# Fitting a minibinder to a DUF433 domain-containing protein

A surface that mixes hydrophobic side chains with charged ones poses an awkward problem: a binder must cover the former without stripping the latter of water and leaving them unpaired. The site on this bacterial DUF433 domain-containing protein was such a surface. All structures and binding effects described here were computed, not measured, and may be mistaken.

Target sequence: MSTVEPIEVIHPHVERRSGIQGGRPVIKGTRFPVSSIVQNHRRGLSVDEILREFPHLQPAQVYDALSYYYDHREQIDREIEKLTDLERVAQNHPPTLQPTDDTCQGLPR

Starting minibinder, 89 residues: SEEVRLAKNQLLDTAAEISSMPGVESDLAPNSGKNVGERLYDAVDKDDFEGIKKNIEIFKKLKVKSKKLKREHIYKLEINFGFLKYLMQ

Computed backbone of the complex, before any changes:
């Protein structure tokens, strides 16, 4: 007789490993961060477009990463915000390719 | 420091994306089979600034399918690596 106890399957394609990037969530078995999937999706890429840009990823992995994001929004949004703020500071200090004078000096939009 | 950690995370995230781009397979390290993105990730992880510089230059010369994504990644690498060097001088 099979057990009827549920086996919880939550985010099977996402993992966190201590000592790697402070335990930031990545696609299981890879170094590809969940936050990268979130950021690309926010920039307007569909899941299909993400898969075309990164063909080693699978649909289940991308959808699972987005699911993980919505279960951990506060954490991931906070880290994305910090990374975005740092890029703004990095562009102003010291300049590498662009001057420090305005929004034109930022990442390609 | 937090800024160093964040600059390194930006470089690591960019390297991870590069590792998954179509076309990076054309330049595999003969001993390890690692592509340029994987080698770049390892160099950032080890604070190997010469390795970071070397692999950025290799990536710049590499023919990849998405020229737009390549330009975006080069920009991110140069900004964040430049800032990381500034922070750790």
């Amino acid at each position: 007789m099979s057990t009827v106890e549920p086996i919880e399957v939550i985010h099977p394609h996402v993992e966190r490993r201590s000592g790697i990037q402070g335990g930031r969530p990545v696609i299981k078995g890879t170094r590809f961060p969940v936050s990268s999937i979130v950021q690309n999706h926010r920039r307007g890429l569909s899941v299909d477009e993400i898969l075309r840009e990164f063909p080693h990823l699978q649909p289940a992995q991308v959808y699972d990463a987005l699911s993980y994001y919505y279960d951990h929004r506060e954490q991931i949004d906070r880290e994305i915000e910090k990374l975005t703020d740092l890029e703004r500071v990095a562009q102003n200090h010291p300049p590498t390719l662009q001057p420090t004078d305005d929004t034109c000096q930022g990442l390609p939009r | 420091s937090e800024e160093v950690r964040l600059a390194k995370n930006q470089l690591l995230d960019t390297a991870a994306e590069i590792s998954s781009m179509p076309g990076v397979e054309s330049d595999l390290a003969p001993n390890s089979g690692k592509n340029v993105g994987e080698r770049l990730y390892d160099a950032v992880d080890k604070d190997d600034f010469e390795g970071i510089k070397k692999n950025i230059e290799i990536f710049k010369k590499l023919k990849v399918k998405s020229k737009k994504l390549k330009r975006e990644h080069i920009y991110k690498l140069e900004i964040n690596f430049g800032f990381l060097k500034y922070l750790m001088q």

In the starting model, binder helix 1 ran from the target's L83 and L86, past its Q21, R24 and R31, to its F32 and F54. Binder helix 2 met target Q21 and R31, while helix 4 reached from target F54 to A90 and H93. Each candidate was made from, and compared with, the best design up to that point, called the parent sequence.

## Helices 1 and 4 against the target

With F83M/Y86F in place, the target was predicted to be engaged far worse than by the parent sequence. On binder helix 4, F83 had nestled among target L86, V89, A90 and H93, whereas methionine reached only A90. Binder residue 86, without its hydroxyl, traded target H93 for L97. Losing the broad ring at position 83 plausibly mattered, although either mutation could have been responsible.

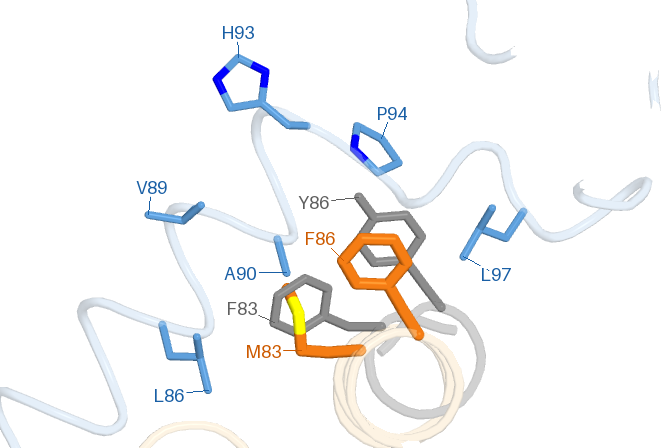
Binder mutations F83M/Y86F, with old side chains in gray and new ones in orange, beside target L86, V89, A90, H93 and L97 in blue. The close-ups each come from a single predicted structure, whose polar contacts are dashed; only those that persist from model to model count as bonds in the text.

For the N9L/L12M candidate, computed binding was stronger than that of the parent sequence. On binder helix 1, N9 had rested against target R24, and leucine touched both R24 and Q21. Methionine kept position 12 against target Q21, and binder M21 gained contact with target F54. Leucine may have better covered the carbon stems of those polar side chains. Both mutations were carried forward.

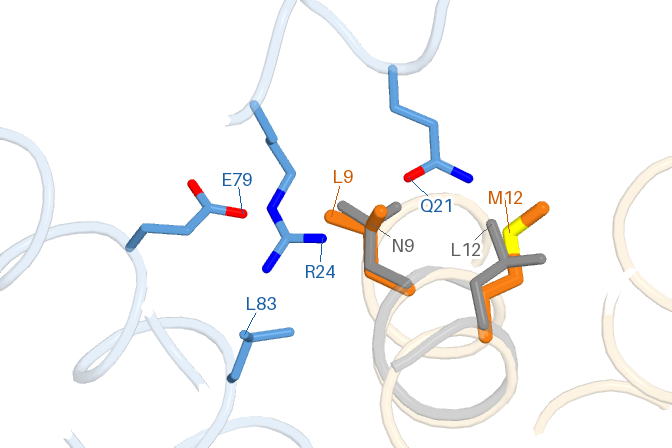
N9L/L12M beside target Q21, R24, E79 and L83.

The S19T/F83W candidate's modelled engagement with the target fell sharply. Binder S19, on helix 1, had only grazed target H56, and threonine found no lasting partner. Tryptophan at 83 retained target V89 and A90 and reached P95, but gave up L86 and H93, suggesting that the larger ring could not sit where phenylalanine had.

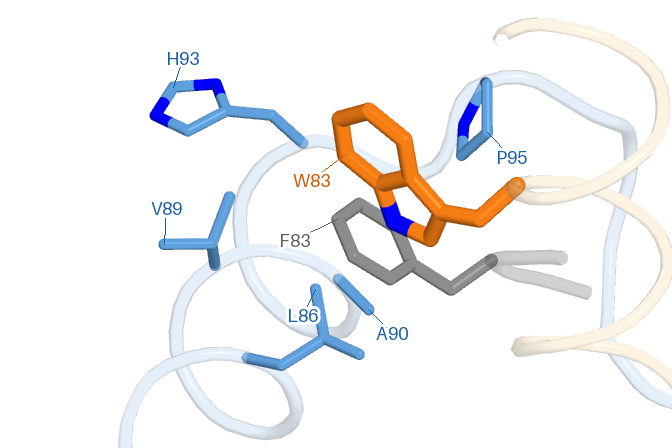
F83W among target L86, V89, A90, H93 and P95.

With E17Q/P22S, predicted binding improved on the parent sequence. On helix 1, glutamine kept the glutamate's contacts with target F32, S36 and F54 and its hydrogen bond to N40, though in this model not the one to S36. A neutral amide is probably easier than a carboxylate to bury beside aromatic rings. In the following binder loop, S22 stayed against target P55 and added a backbone-to-backbone hydrogen bond with target E53. The pair entered the parent sequence, their separate contributions unknown.

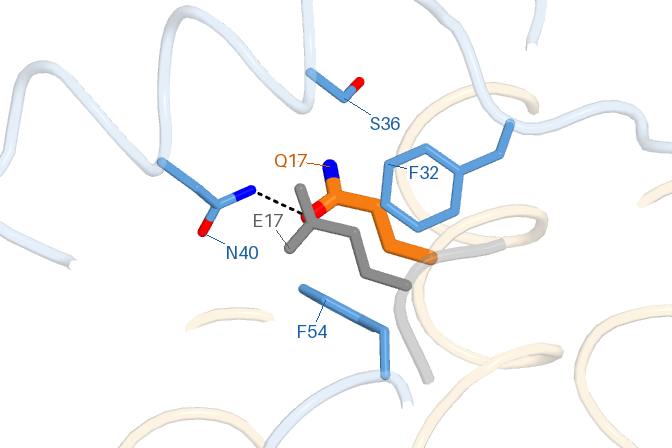
E17Q with target F32, S36, N40 and F54.

## The middle of helix 1

Next came D13N/S20A/Y86K, whose computed binding was far weaker than that of the parent sequence. Binder D13 had formed a salt bridge with target R24 and a hydrogen bond with S36; asparagine lost both and merely leaned on P33. Binder A20 still met target F32 and F54, and binder K86 still met target H93. The visible loss lay at position 13, but replacing the aromatic ring at 86 may also have been costly.

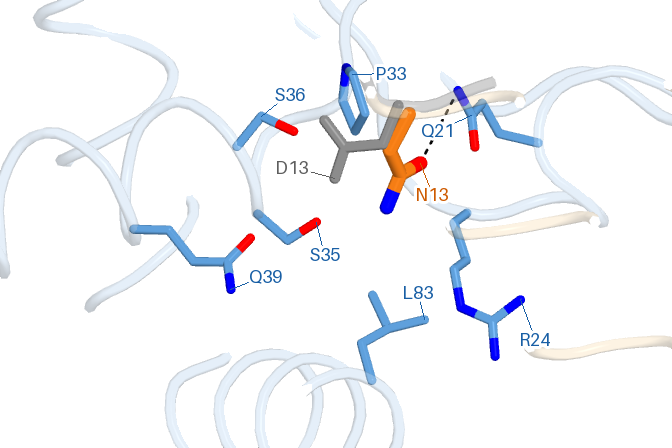
D13N near target R24, P33, S35 and S36.

The Q10L/D13S/G82A candidate's hold on the target was predicted to tighten. Binder Q10 had hydrogen-bonded to target E87 and the L83 backbone, whereas leucine lay against L83, L86 and E87, plausibly a better match for that largely hydrophobic patch. Serine at 13 gave up target P33 and S36 and replaced the R24 salt bridge with a hydrogen bond, so the charge was dispensable in this setting. Binder residue 82 had no persistent target contact before or after, but nearby N80 gained a hydrogen bond to target E87. All three mutations were kept.

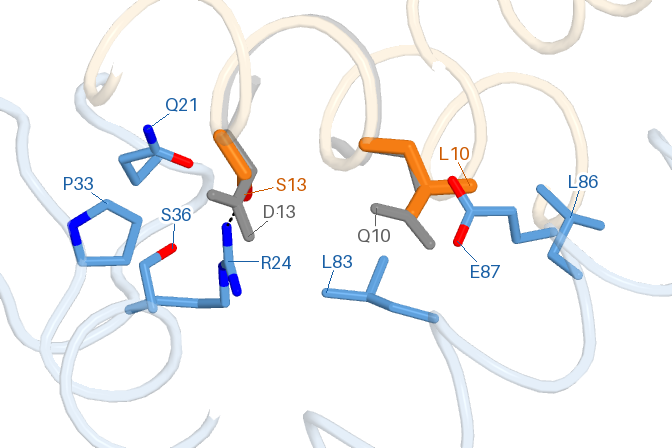
Q10L/D13S facing target R24, P33, S36, L83, L86 and E87.

With A16V/Q17W/F83N in place, predicted engagement was far poorer than for the parent sequence. Binder A16 had touched target R31, Q17 had hydrogen-bonded to target S36 and N40, and F83 had covered the patch around target A90. The candidate could not be placed reliably, so crowding along helix 1 and lost packing on helix 4 remained conjectures.

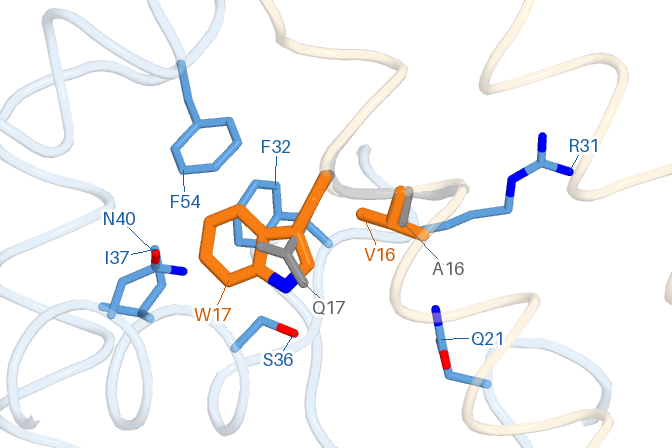
A16V/Q17W laid onto the parent's pose, near target R31, F32, S36, N40 and F54.

For L10Q/S13D/Y86K, binding was computed to be much weaker. The restored binder D13 recovered its salt bridge with target R24, but Q10 touched only target L83, and K86 just brushed target H93 and P94. Binder K76 also lost its salt bridge with target E87. The recovered ion pair apparently could not offset the losses elsewhere.

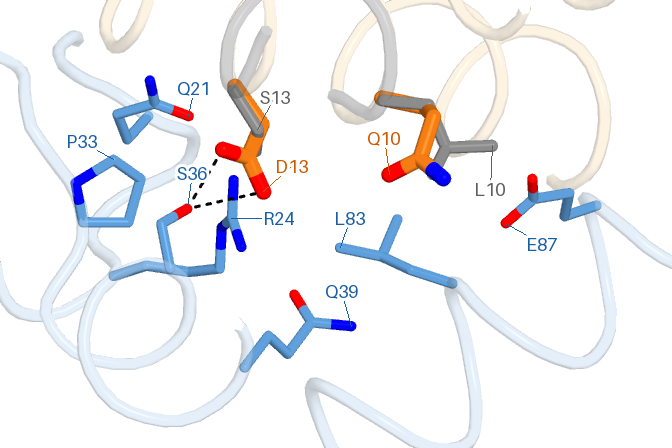
L10Q/S13D beside target R24, P33, S36, L83 and E87.

## The ends of helix 1 and their neighbours

The E3L/L9P/L69F candidate's predicted engagement dropped steeply. Binder E3 had lain against target L86, and binder L9 against target Q21, but their replacements made only glancing contacts. On helix 4, F69 kept the leucine's partners, target E53 and F54. Proline was the natural suspect, since it lacks the backbone NH that a helix uses for hydrogen bonding, but it was not tested alone.

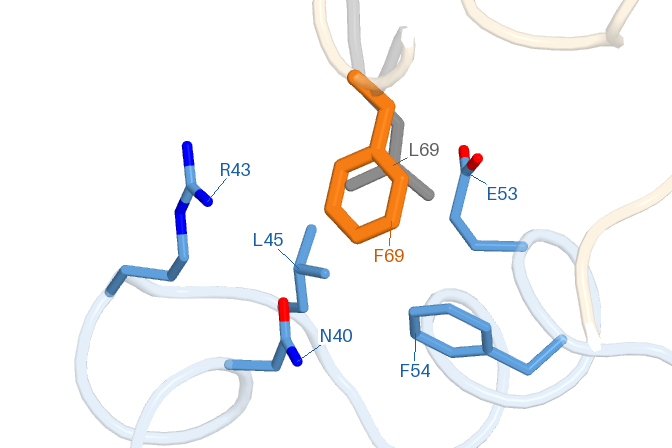
L69F near target R43, L45, E53 and F54.

With L10K/V24I, the target was expected to be bound far less well than by the parent sequence. The binder adopted a different pose, in which residue 10 left target L83, L86 and E87 for V9, S67 and a salt bridge with D64. Binder loop residue 24 lost its faint contact with target H56. A charge was probably unwelcome in the patch that leucine had covered.

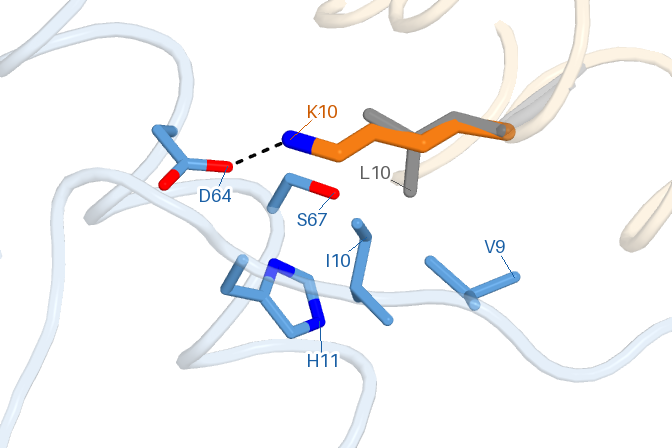
L10K with the old binder laid onto the new pose, near target V9, D64 and S67.

In the case of E3Y/Q17T/S20Y, modelled binding was weaker than that of the parent sequence. Binder Y3 kept target L86 and added L107, while Y20 spread beyond target F32 and F54 to T30, H56 and L57. The shorter threonine at 17, however, lost the hydrogen bonds to target S36 and N40, and binder S66 lost its bond to target E53. The extra packing seemingly did not repay those polar losses.

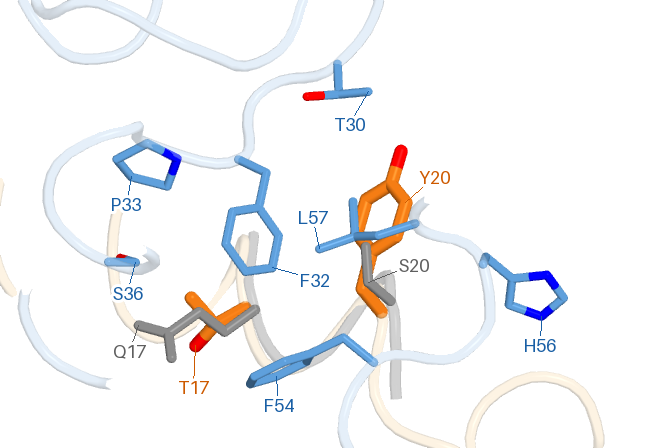
Q17T/S20Y among target T30, F32, S36, F54, H56 and L57.

## Helix 2 and the target's arginines

The L9F/E38T candidate's engagement was predicted to fade markedly. Phenylalanine at 9 reached target R24 and L83 as well as Q21, but binder S13 lost its hydrogen bond to that arginine. On helix 2, E38 had made a backbone hydrogen bond with target R31, which threonine scarcely contacted. Disturbing the bonds to both arginines may have outweighed the ring's added surface.

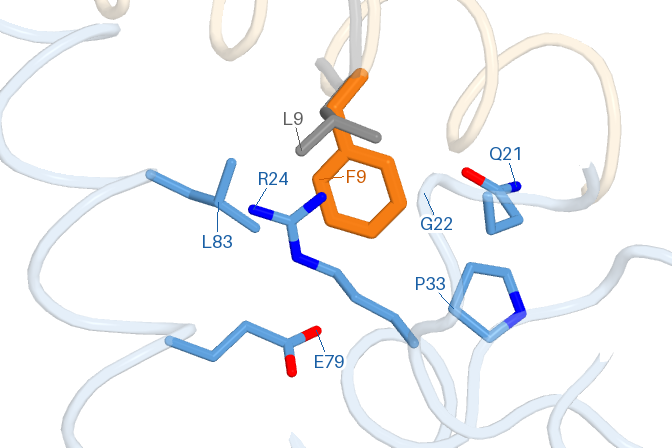
L9F beside target Q21, R24 and L83.

With S13D/N80Y/F83Y in place, computed binding was worse than for the parent sequence. Binder D13 again paired with target R24. On helix 4, Y80 kept the hydrogen bond to target E87 and also leaned against it, and Y83 retained all the phenylalanine's partners. The contacts explained little, beyond a lost salt bridge between binder K76 and target E87.

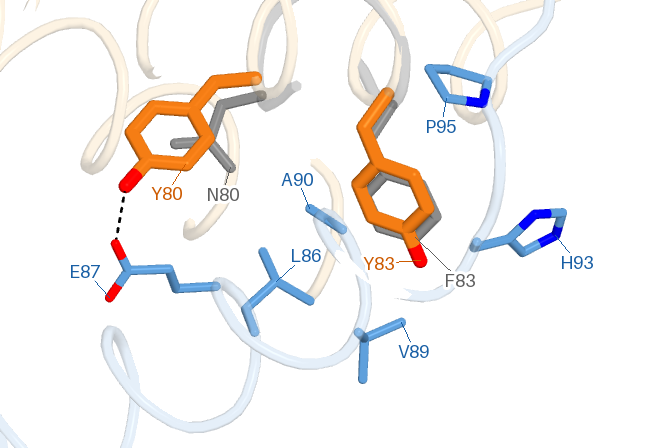
N80Y/F83Y along target L86, E87, V89, A90 and H93.

For E38Q/L69M, predicted binding was far weaker. In the parent sequence, binder E38 had made its backbone bond with target R31, and L69 had sat against target E53 and F54. Both substitutions were chemically mild, but no trustworthy complex emerged to show what had changed.

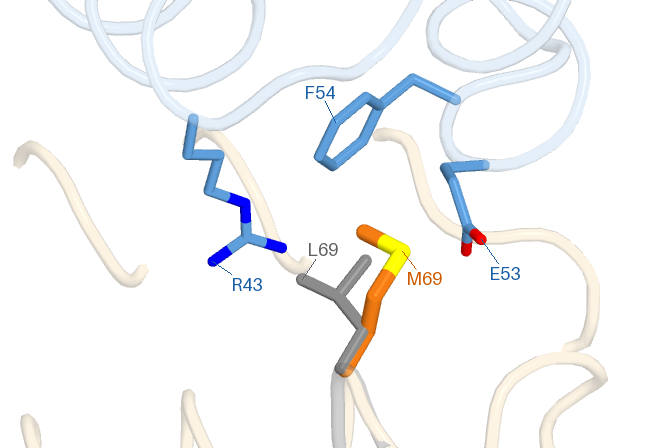
L69M laid onto the parent's pose, beside target R43, E53 and F54.

The L10I/Q17H/Y41W candidate's modelled grip loosened greatly. Isoleucine kept the leucine's partners, whereas histidine at 17 bonded to target S36 but no longer to N40. On helix 2, tryptophan touched target I20 and R31 but lost the tyrosine's hydrogen bond to the Q21 backbone, and binder E38 lost its bond with target R31. These missing hydrogen bonds offered a plausible explanation.

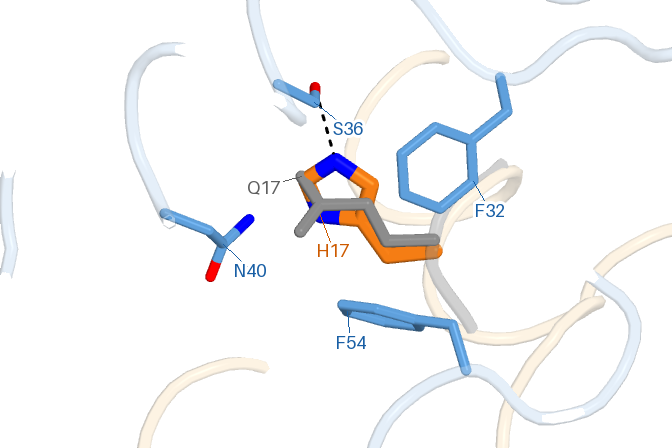
Q17H with target F32, S36, N40 and F54.

## The target helix from L83 to Q91

With L10M/E38M, the target was predicted to be engaged far worse than by the parent sequence. Flexible methionines replaced the binder leucine that had covered target L83 and L86 and the glutamate beside target R31. The placement was too uncertain to yield new contacts. Every candidate altering binder E38 had fared badly, though always with a second mutation.

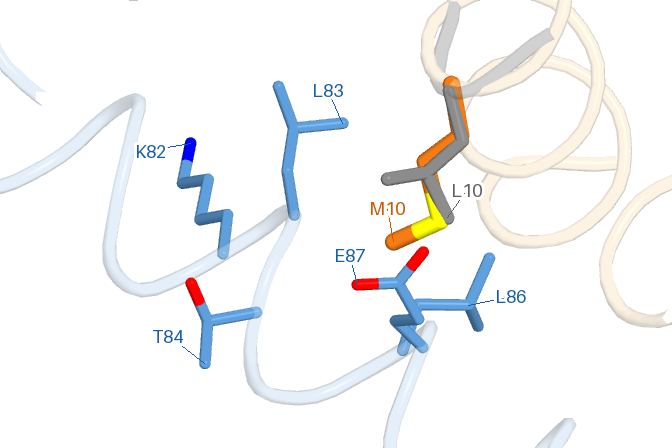
L10M laid onto the parent's pose, near target L83, L86 and E87.

For S19T/I79L, computed binding was much weaker than that of the parent sequence. Binder residue 19 still only skimmed target H56, while leucine at 79 on helix 4 touched target A90 as well as Q91. The binder shifted, however, and despite some new contacts elsewhere, its E3, L6 and L10 all came off target L86, which may explain the decline.

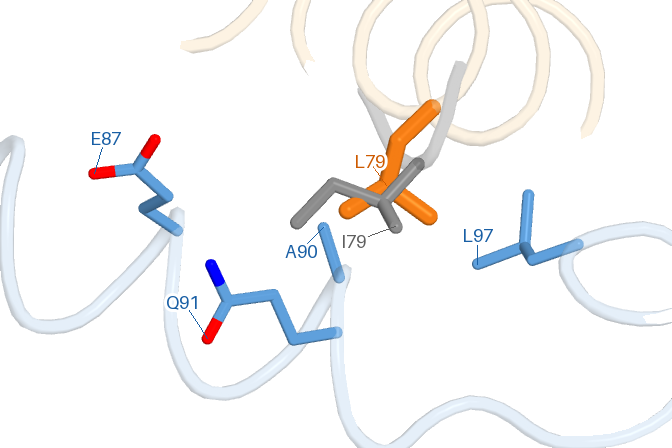
I79L beside target E87, A90, Q91 and L97.

## The interface as a whole

The best design carried N9L/Q10L/L12M/D13S/E17Q/P22S/G82A and was predicted to bind far better than the starting minibinder.

Its sequence: SEEVRLAKLLLMSTAAQISSMSGVESDLAPNSGKNVGERLYDAVDKDDFEGIKKNIEIFKKLKVKSKKLKREHIYKLEINFAFLKYLMQ

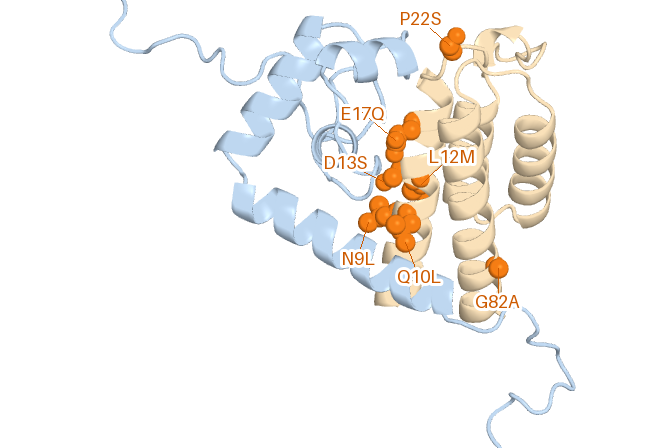
The final complex, with the target in pale blue, the binder in pale orange and side chains that differ from the start as orange spheres.

Because mutations always came in groups, preferences at single positions were inferences. On binder helix 1, the predictions favored leucine at 10 against target L83 and L86, with leucine at 9 and methionine at 12 beside target Q21. They favored neutral hydrogen-bonding side chains further along: serine at 13 for target R24, and glutamine at 17 for target S36 and N40. Serine also suited loop position 22, beside target P55.

Elsewhere, they favored keeping binder E38, Y41 and D42 around target Q21 and R31, binder K76 and N80 paired with target E87, and binder F83 and Y86 as aromatic cover near target H93. They argued against proline within helix 1, lysine at binder positions 10 or 86, other side chains in place of F83, and added bulk that came at the expense of existing hydrogen bonds.